Mutating a minibinder against a Terrisporobacter DUF1642 protein

The target was a DUF1642 domain-containing protein from Terrisporobacter.

Target sequence: MNKSDLKDGMVVTIRGGQQCILIERNLFKNNFTLNSTLFDYNEDLTHKKNKNNDIVKVFGIGKLKELWEREEVDWSKVPVGTKVKVSDDEIEWFNAYFIKKSSPITAFYVISAEGKLSDWSYCKLAEKPKEEVTFYDIDKEMHQYCYDHSEMCNRKCDTCGIKYILANYNLTRKDNK

Starting minibinder: QITAENLFRVRLSLIEIRERNKKAGKSKEEILTEEDIRSVIMKYAGVNPPPKIIKALAKIYRQ

Predicted starting complex, target first:
């Protein structure tokens, strides 16, 4: 869901918990006073100046069920030892291994690559897990690649660019537990 | 909690008025009048909205 997908009459929930209705590029509170304008939003629906105005849910015109919800990490369910990136300024990020998030004062406790315990103001998963794909999905993409490059094909797949198909996926064998 | 749901109550009431009037065979402008919109907003939000807001909502919900 991008800012360009928003239409008049849609309702949003902002990170602060308030709901707003979109009318003519403006977000109005439930008492129809101005909350914010779309000019102050990035294309990813984050607010340029105030994180509490970040849009976290979008509802269609006249729909009670949400059309979109911002994916947020539930840190209480993140296993200890998960690879993360940490920061105090959201500009410079460091690799670490997750231990816990504290409450009510937010601090992310991690172990650095050197094995030292430290705490940080910000944390994110080191990378999004790639979507799990079936063999048939990969096979279909490989056939399309071969079709598109058939005039350049030398029949030597071990030196072929088709290997880049696998580079787009994290392929792991599931353990039988 | 109740105040957080005022926008849904307004939207549901506008849709209910529209659908009732469509079943009655009323024209596009009669299915949801500007006075209907003002009355619903005053009922649930306690405000008399500016005419520009009412006209925008009429354009949105008269479909």
């Amino acid at each position: 869901m991008n800012k360009s997908d928003l239409k008049d009459g849609m309702v949003v929930t902002i990170r602060g918990g308030q709901q707003c209705i979109l009318i003519e590029r403006n977000l109005f509170k439930n008492n129809f006073t101005l909350n914010s304008t779309l000019f102050d939003y990035n294309e990813d629906l984050t607010h340029k100046k105030n994180k509490n105005n970040d849009i976290v849910k979008v509802f269609g015109i006249g729909k009670l069920k949400e059309l979109w919800e911002r994916e947020e990490v539930d840190w209480s369910k993140v296993p200890v030892g998960t690879k993360v990136k940490v920061s105090d300024d959201e500009i410079e990020w460091f690799n670490a291994y997750f231990i816990k998030k504290s409450s009510p004062i937010t601090a992310f406790y991690v172990i650095s690559a050197e094995g030292k315990l430290s705490d940080w103001s910000y944390c994110k998963l080191a990378e999004k897990p790639k979507e799990e794909v079936t063999f048939y999905d990969i096979d279909k993409e490989m056939h399309q690649y071969c079709y598109d490059h058939s005039e350049m094909c030398n029949r030597k797949c071990d030196t072929c660019g088709i290997k880049y198909i696998l580079a787009n996926y994290n392929l792991t064998r599931k353990d039988n537990k | 909690q109740i105040t957080a749901e005022n926008l849904f109550r307004v939207r549901l009431s506008l849709i209910e008025i529209r659908e009732r009037n469509k079943k009655a065979g009323k024209s596009k402008e009669e299915i949801l009048t500007e006075e209907d919109i003002r009355s619903v907003i005053m009922k649930y939000a306690g405000v008399n909205p500016p005419p520009k807001i009412i006209k925008a909502l009429a354009k949105i919900y008269r479909q």

All structures and changes in binding described here were predicted, not measured.

Trial 1. Mutating binder Thr3 to Gln and Leu12 to Tyr left predicted affinity about the same. Loop residue 3 kept its backbone hydrogen bond to target Asn30, a bond that need not depend on the side chain. In helix 1, Leu12 had rested on target Leu64, whereas the tyrosine lay against neighbouring Lys63, and binder Arg11 gained a hydrogen bond to the backbone of target Gly62. These exchanges apparently added little, and the starting design remained the incumbent.

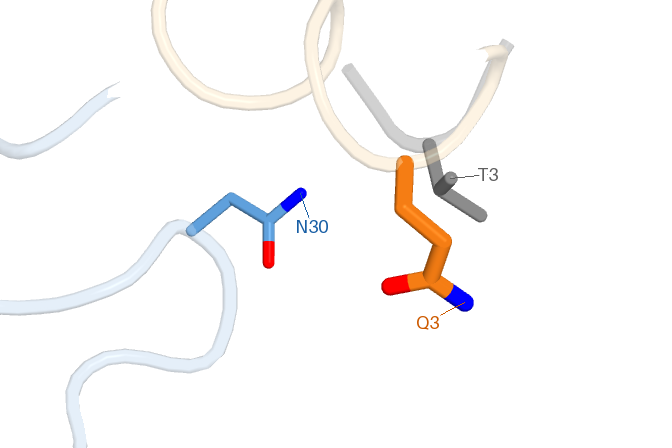
Thr3 to Gln beside target Asn30, with the old side chain gray, the new one orange and the target blue. Only one of the repeated predictions is pictured each time, with dashes for its possible hydrogen bonds; the description keeps to bonds found in a majority of the models.

Trial 2. With binder Arg11 to Ile and Ile60 to Lys, computed binding went down sharply. Arg11 had lain against target Val11 and Ile61 and hydrogen-bonded to the Gly60 backbone, while Ile60, in helix 3, had covered target Asp8 and Gly9. The variant could not be placed reliably. A lysine near an aspartate might look attractive, but any benefit was not evident, and either mutation could have caused the loss.

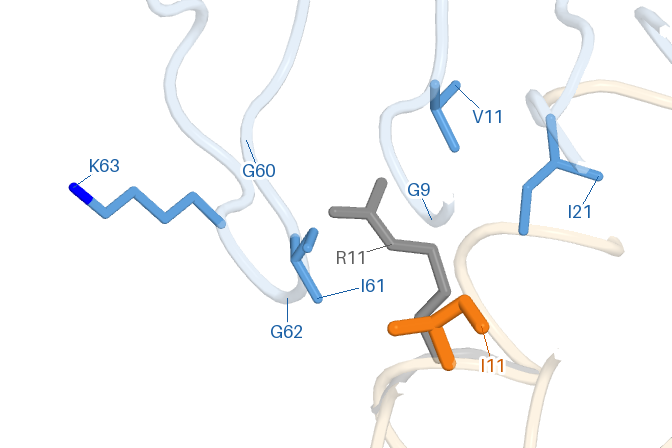
Arg11 to Ile, overlaid on the incumbent's pose, near target Val11, Gly60 and Ile61.

Trial 3. Binder Ala4 to Leu with Phe8 to Tyr had an essentially neutral predicted effect and was not kept. Ala4 had only grazed target Gln19 and Asn30, and leucine found no lasting partner. Phe8 had touched target Gln19, Phe59 and Leu64; tyrosine retained only Leu64, while binder Arg11 traded target Ile61 for Leu64. Either aromatic ring seemed acceptable at position 8.

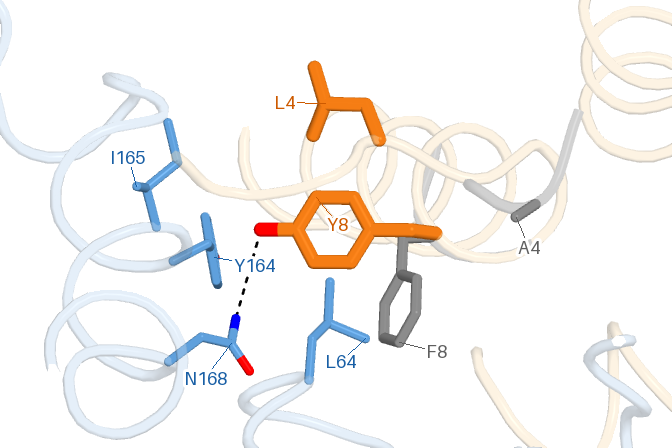
Phe8 to Tyr and Ala4 to Leu, with the old binder overlaid on the new pose, near target Leu64, Tyr164, Ile165 and Asn168.

Trial 4. Changing binder Asn6 to His and Ile60 to Thr gave much lower predicted affinity. Asn6 had merely brushed target Asn30, so suspicion fell on position 60, where threonine kept the branching of isoleucine but offered less nonpolar surface to target Asp8 and Gly9. With two mutations and no dependable model of the complex, that remained an inference.

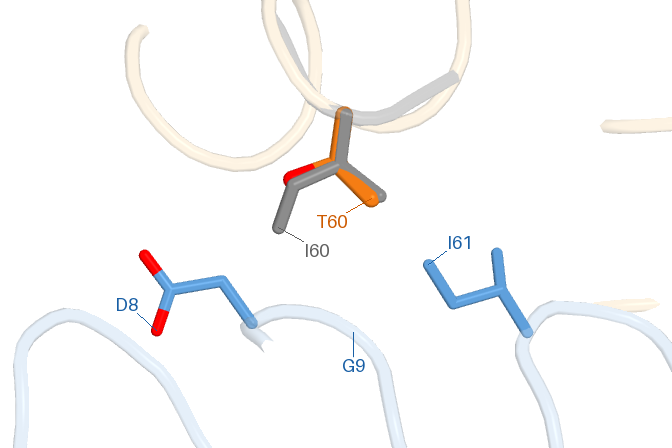
Ile60 to Thr, overlaid on the incumbent's pose, with target Asp8, Gly9 and Ile61.

Trial 5. The binder carrying Leu7 to Ile and Leu57 to Pro underperformed the incumbent in silico. Leu7 had reached from helix 1 into a largely hydrophobic patch formed by target Val11, Gln19, Cys20, Ile21, Asn30 and Phe32, and Leu57 had met target Ile23. No convincing binding mode emerged. Branching nearer the backbone may have fitted the patch poorly, and proline could have disrupted helix 3.

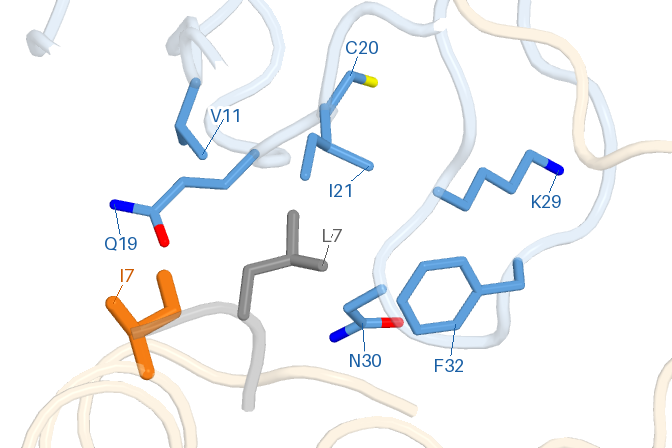
Leu7 to Ile, overlaid on the incumbent's pose, among target Val11, Gln19, Ile21 and Phe32.

Trial 6. The predicted effect of binder Leu7 to Tyr with Leu57 to Phe was negative. Both leucines gave way to larger, more rigid side chains, and the binder's position became uncertain. The rings may have been too bulky for the surface around target Ile21 and Ile23, although their separate effects could not be told apart.

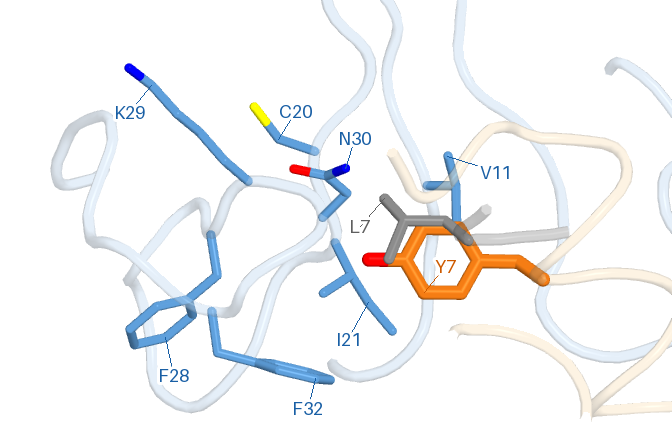
Leu7 to Tyr among target Val11, Cys20, Ile21 and Phe32.

Trial 7. Binder Glu5 to Gln together with Leu7 to Gln was expected to hurt binding. Glu5 had made only glancing contact with target Gln19, which left Leu7 the likelier source. The new contacts could not be trusted, but a polar amide would plausibly be a poor substitute for leucine against target Val11, Ile21 and Phe32.

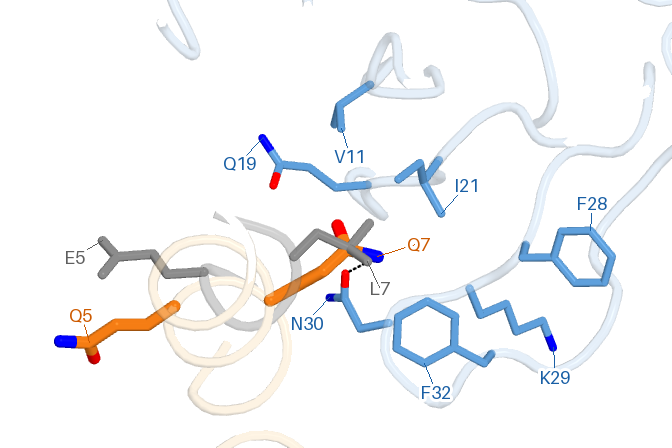
Leu7 to Gln and Glu5 to Gln near target Val11, Gln19, Ile21 and Phe32.

Trial 8. Mutating binder Arg11 to Ser and Ile60 to Trp sent computed binding far down. No reliable complex was obtained. Serine removed the long side chain that had reached target Val11 and Ile61, while tryptophan may have been too large to lie against target Asp8 and Gly9. This was the third heavy loss involving Ile60, each with a different accompanying mutation, which pointed toward that position.

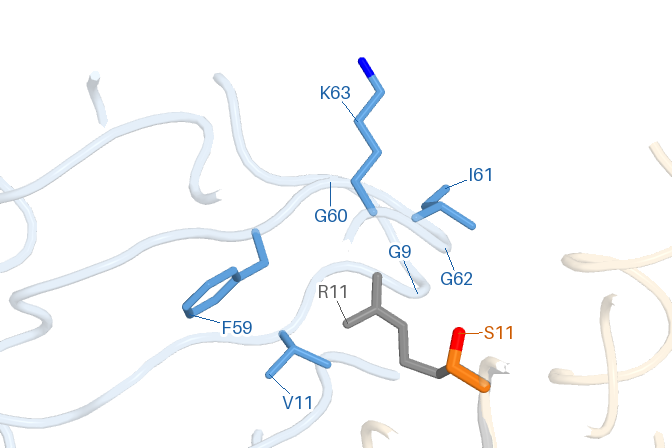
Arg11 to Ser, overlaid on the incumbent's pose, near target Val11, Gly60, Ile61 and Gly62.

Trial 9. For binder Thr3 to Asn with Leu7 to Arg, predicted affinity was far lower. The variant had no well-defined placement. Position 3 had already accepted glutamine while keeping its backbone bond to target Asn30, so the more probable cause was the arginine, whose charge would be costly to bury in the patch that leucine had filled.

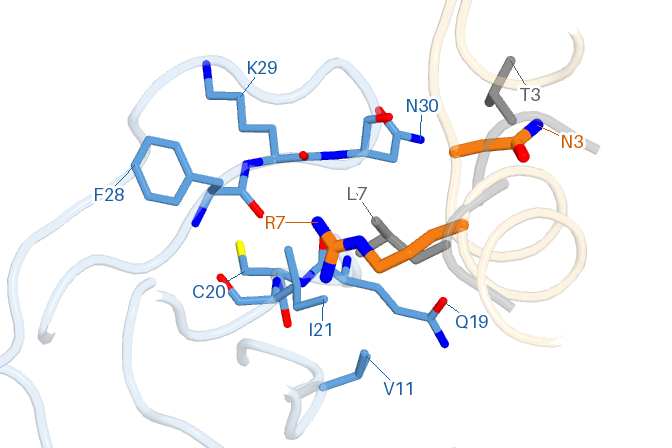
Leu7 to Arg and Thr3 to Asn, overlaid on the incumbent's pose, near target Val11, Ile21 and Asn30.

Trial 10. Binder Ala4 to Gln and Ile53 to Met performed about as well as the incumbent in silico, and neither was retained. Gln4 stayed peripheral, skimming target Gln18, Gln19 and Asn30. In helix 3, methionine preserved the contacts of Ile53 with target Phe28 and Phe32 but lost Ile23, while binder Ala56 came against target Glu24. Another hydrophobic side chain seemed to serve the two rings adequately.

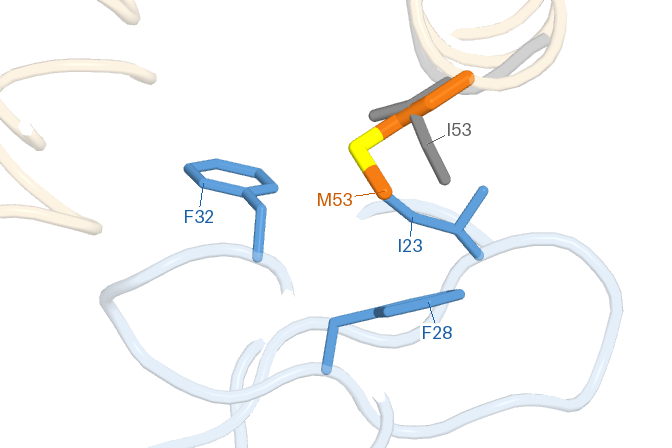
Ile53 to Met with target Ile23, Phe28 and Phe32.

Trial 11. Binder Ile60 to Tyr with Tyr61 to Leu had a strongly negative predicted effect. These helix 3 neighbours had rested on the target, the first on Asp8 and Gly9 and the second on target Ile61. The variant lacked a credible bound arrangement. Losing the Tyr61 ring may have mattered, but charged, small polar and aromatic replacements of Ile60 had now all accompanied large losses.

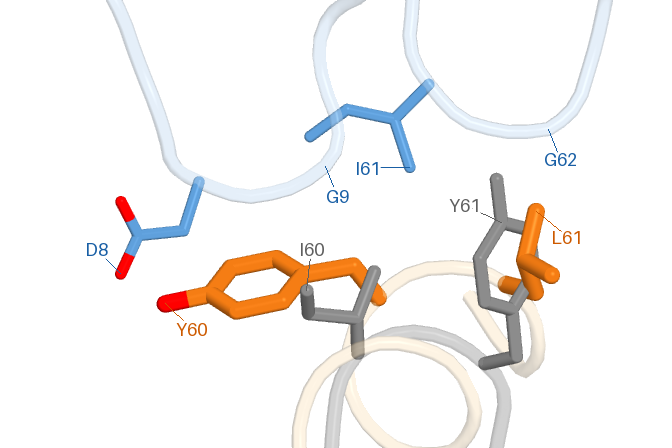
Ile60 to Tyr and Tyr61 to Leu with target Asp8, Gly9, Ile61 and Gly62.

Trial 12. With binder Arg11 to Ser and Leu12 to Ile, computed binding went up, and this variant became the incumbent. Serine gave up the arginine's contacts and hydrogen-bonded to the backbone of target Gly62. Ile12 kept target Leu64 and added Gly62, while binder Ile15 gained target Ile61 and binder Ala56 met target Glu24. A shorter residue 11 may have let helix 1 settle against this target loop, though neither mutation was tested alone. The serine's presence here further implicated Trp60 in trial 8.

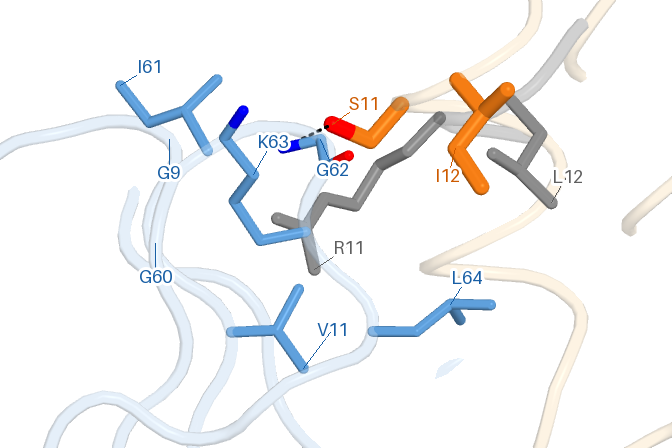
Arg11 to Ser and Leu12 to Ile beside target Ile61, Gly62, Lys63 and Leu64.

Trial 13. Binder Ser11 to Asp with Ile41 to Pro greatly underperformed the new incumbent in silico. Aspartate bonded to the backbones of both target Gly62 and Lys63, and proline still touched target Phe32, as binder Pro49 and Leu57 now did. However, binder Asn6 lost the packing and backbone bond it had by then made with target Asn30, and Ile12 lost target Gly62. Proline may have distorted helix 2, or desolvating the carboxylate may have cost more than the extra bond repaid.

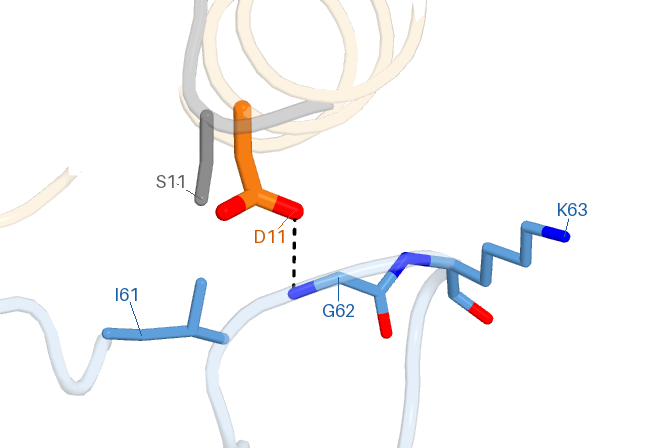
Ser11 to Asp with target Ile61, Gly62 and Lys63.

Trial 14. Changing binder Thr3 to Ser and Glu5 to Asn gave higher predicted affinity, and both were carried forward. Residue 3 lost its backbone bond to target Asn30 and made no persistent contact, while Asn5 brushed target Gln19 as lightly as glutamate had. The contacts did not explain the gain.

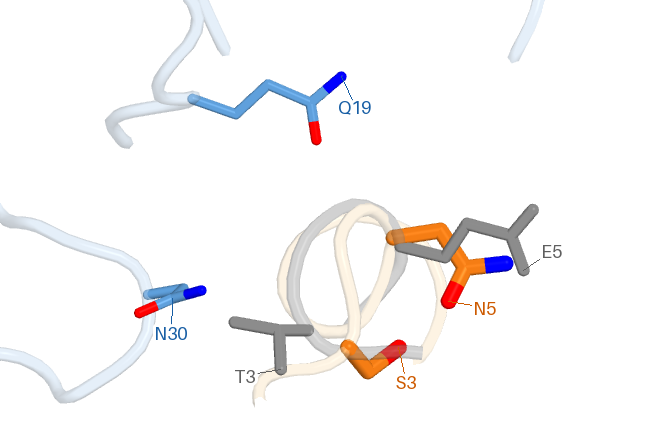
Glu5 to Asn and Thr3 to Ser near target Gln19 and Asn30.

Trial 15. The binder carrying Ile2 to Pro and Asn6 to Pro outperformed the incumbent in silico and replaced it. Residue 2, previously without a stable partner, just reached target Leu64. Pro6 stayed against target Asn30 but lost the asparagine's bond to its backbone; binder Asn5 now hydrogen-bonded to Asn30, and Leu7 added target Lys29. Proline often suits loops and the first turn of a helix, so the pair may have steadied this end of the binder.

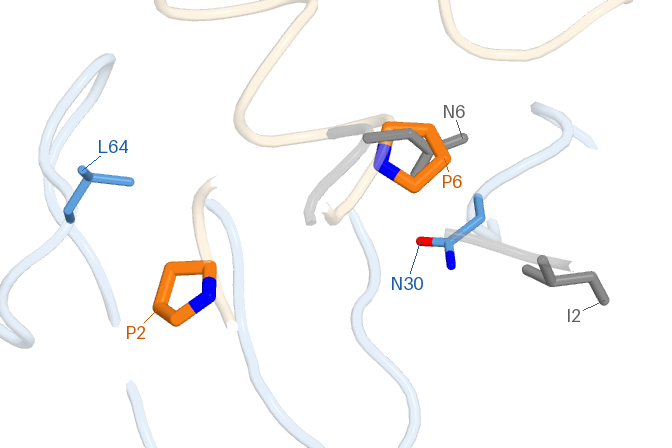
Asn6 to Pro and Ile2 to Pro with target Asn30 and Leu64.

Trial 16. Binder Asn5 to Phe with Val10 to Phe was expected to hurt binding badly. Phe5 lay against target Gln19 and Leu64 but forfeited the asparagine's hydrogen bonds to Gln19 and Asn30. Phe10 pressed on target Phe32, which valine had scarcely reached. The binder shifted: Leu7 lost target Lys29 and Phe32, and Phe8 exchanged target Val11 for Gly62. The added rings seemed to displace better interactions than they supplied.

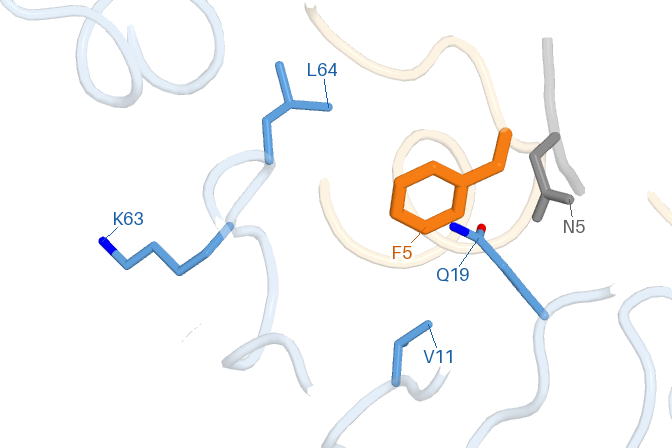
Asn5 to Phe, with the old binder overlaid on the new pose, near target Val11, Gln19, Lys63 and Leu64.

The best design was that of trial 15, carrying Pro2, Ser3, Asn5, Pro6, Ser11 and Ile12. Its predicted affinity was far higher than the starting design's, and its interface was modelled with confidence.

Final minibinder: QPSANPLFRVSISLIEIRERNKKAGKSKEEILTEEDIRSVIMKYAGVNPPPKIIKALAKIYRQ

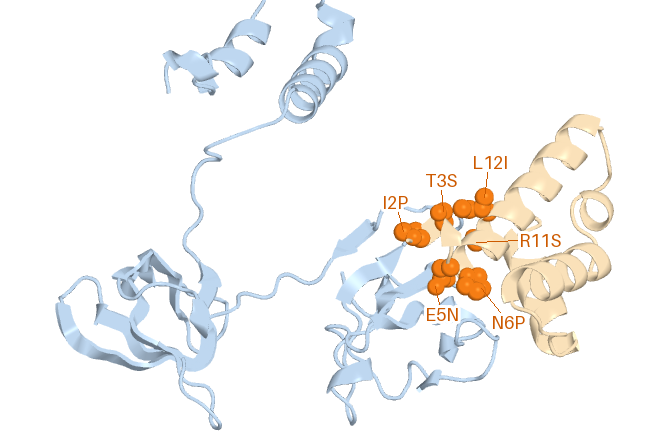
The final complex, with the target pale blue, the binder pale orange and the mutated side chains as orange spheres.

The predictions favored closely fitting hydrophobic side chains on the target's strands and adjoining loops. Binder Leu7 sat centrally, against target Gln19 through Ile21 and the loop bearing Phe32, while binder Ile60 covered target Asp8 and Gly9. Every variant replacing either fared worse, although each carried a second mutation. Binder Ile41, Ala45 and Ile53 surrounded target Phe32, Leu57 met target Ile23, and Tyr61 met target Ile61. Binder position 8 tolerated Phe or Tyr, and position 53 Ile or Met.

Around that core, the predictions preferred a small, neutral Ser11 paired with Ile12 against the target's Gly62 loop, and Asn5 bonding to target Gln19 and Asn30, with prolines at binder positions 2 and 6. They disfavored variants with polar, charged or aromatic residues at binder positions 7 and 60, prolines at helical positions 41 and 57, or phenylalanines at 5 and 10 together.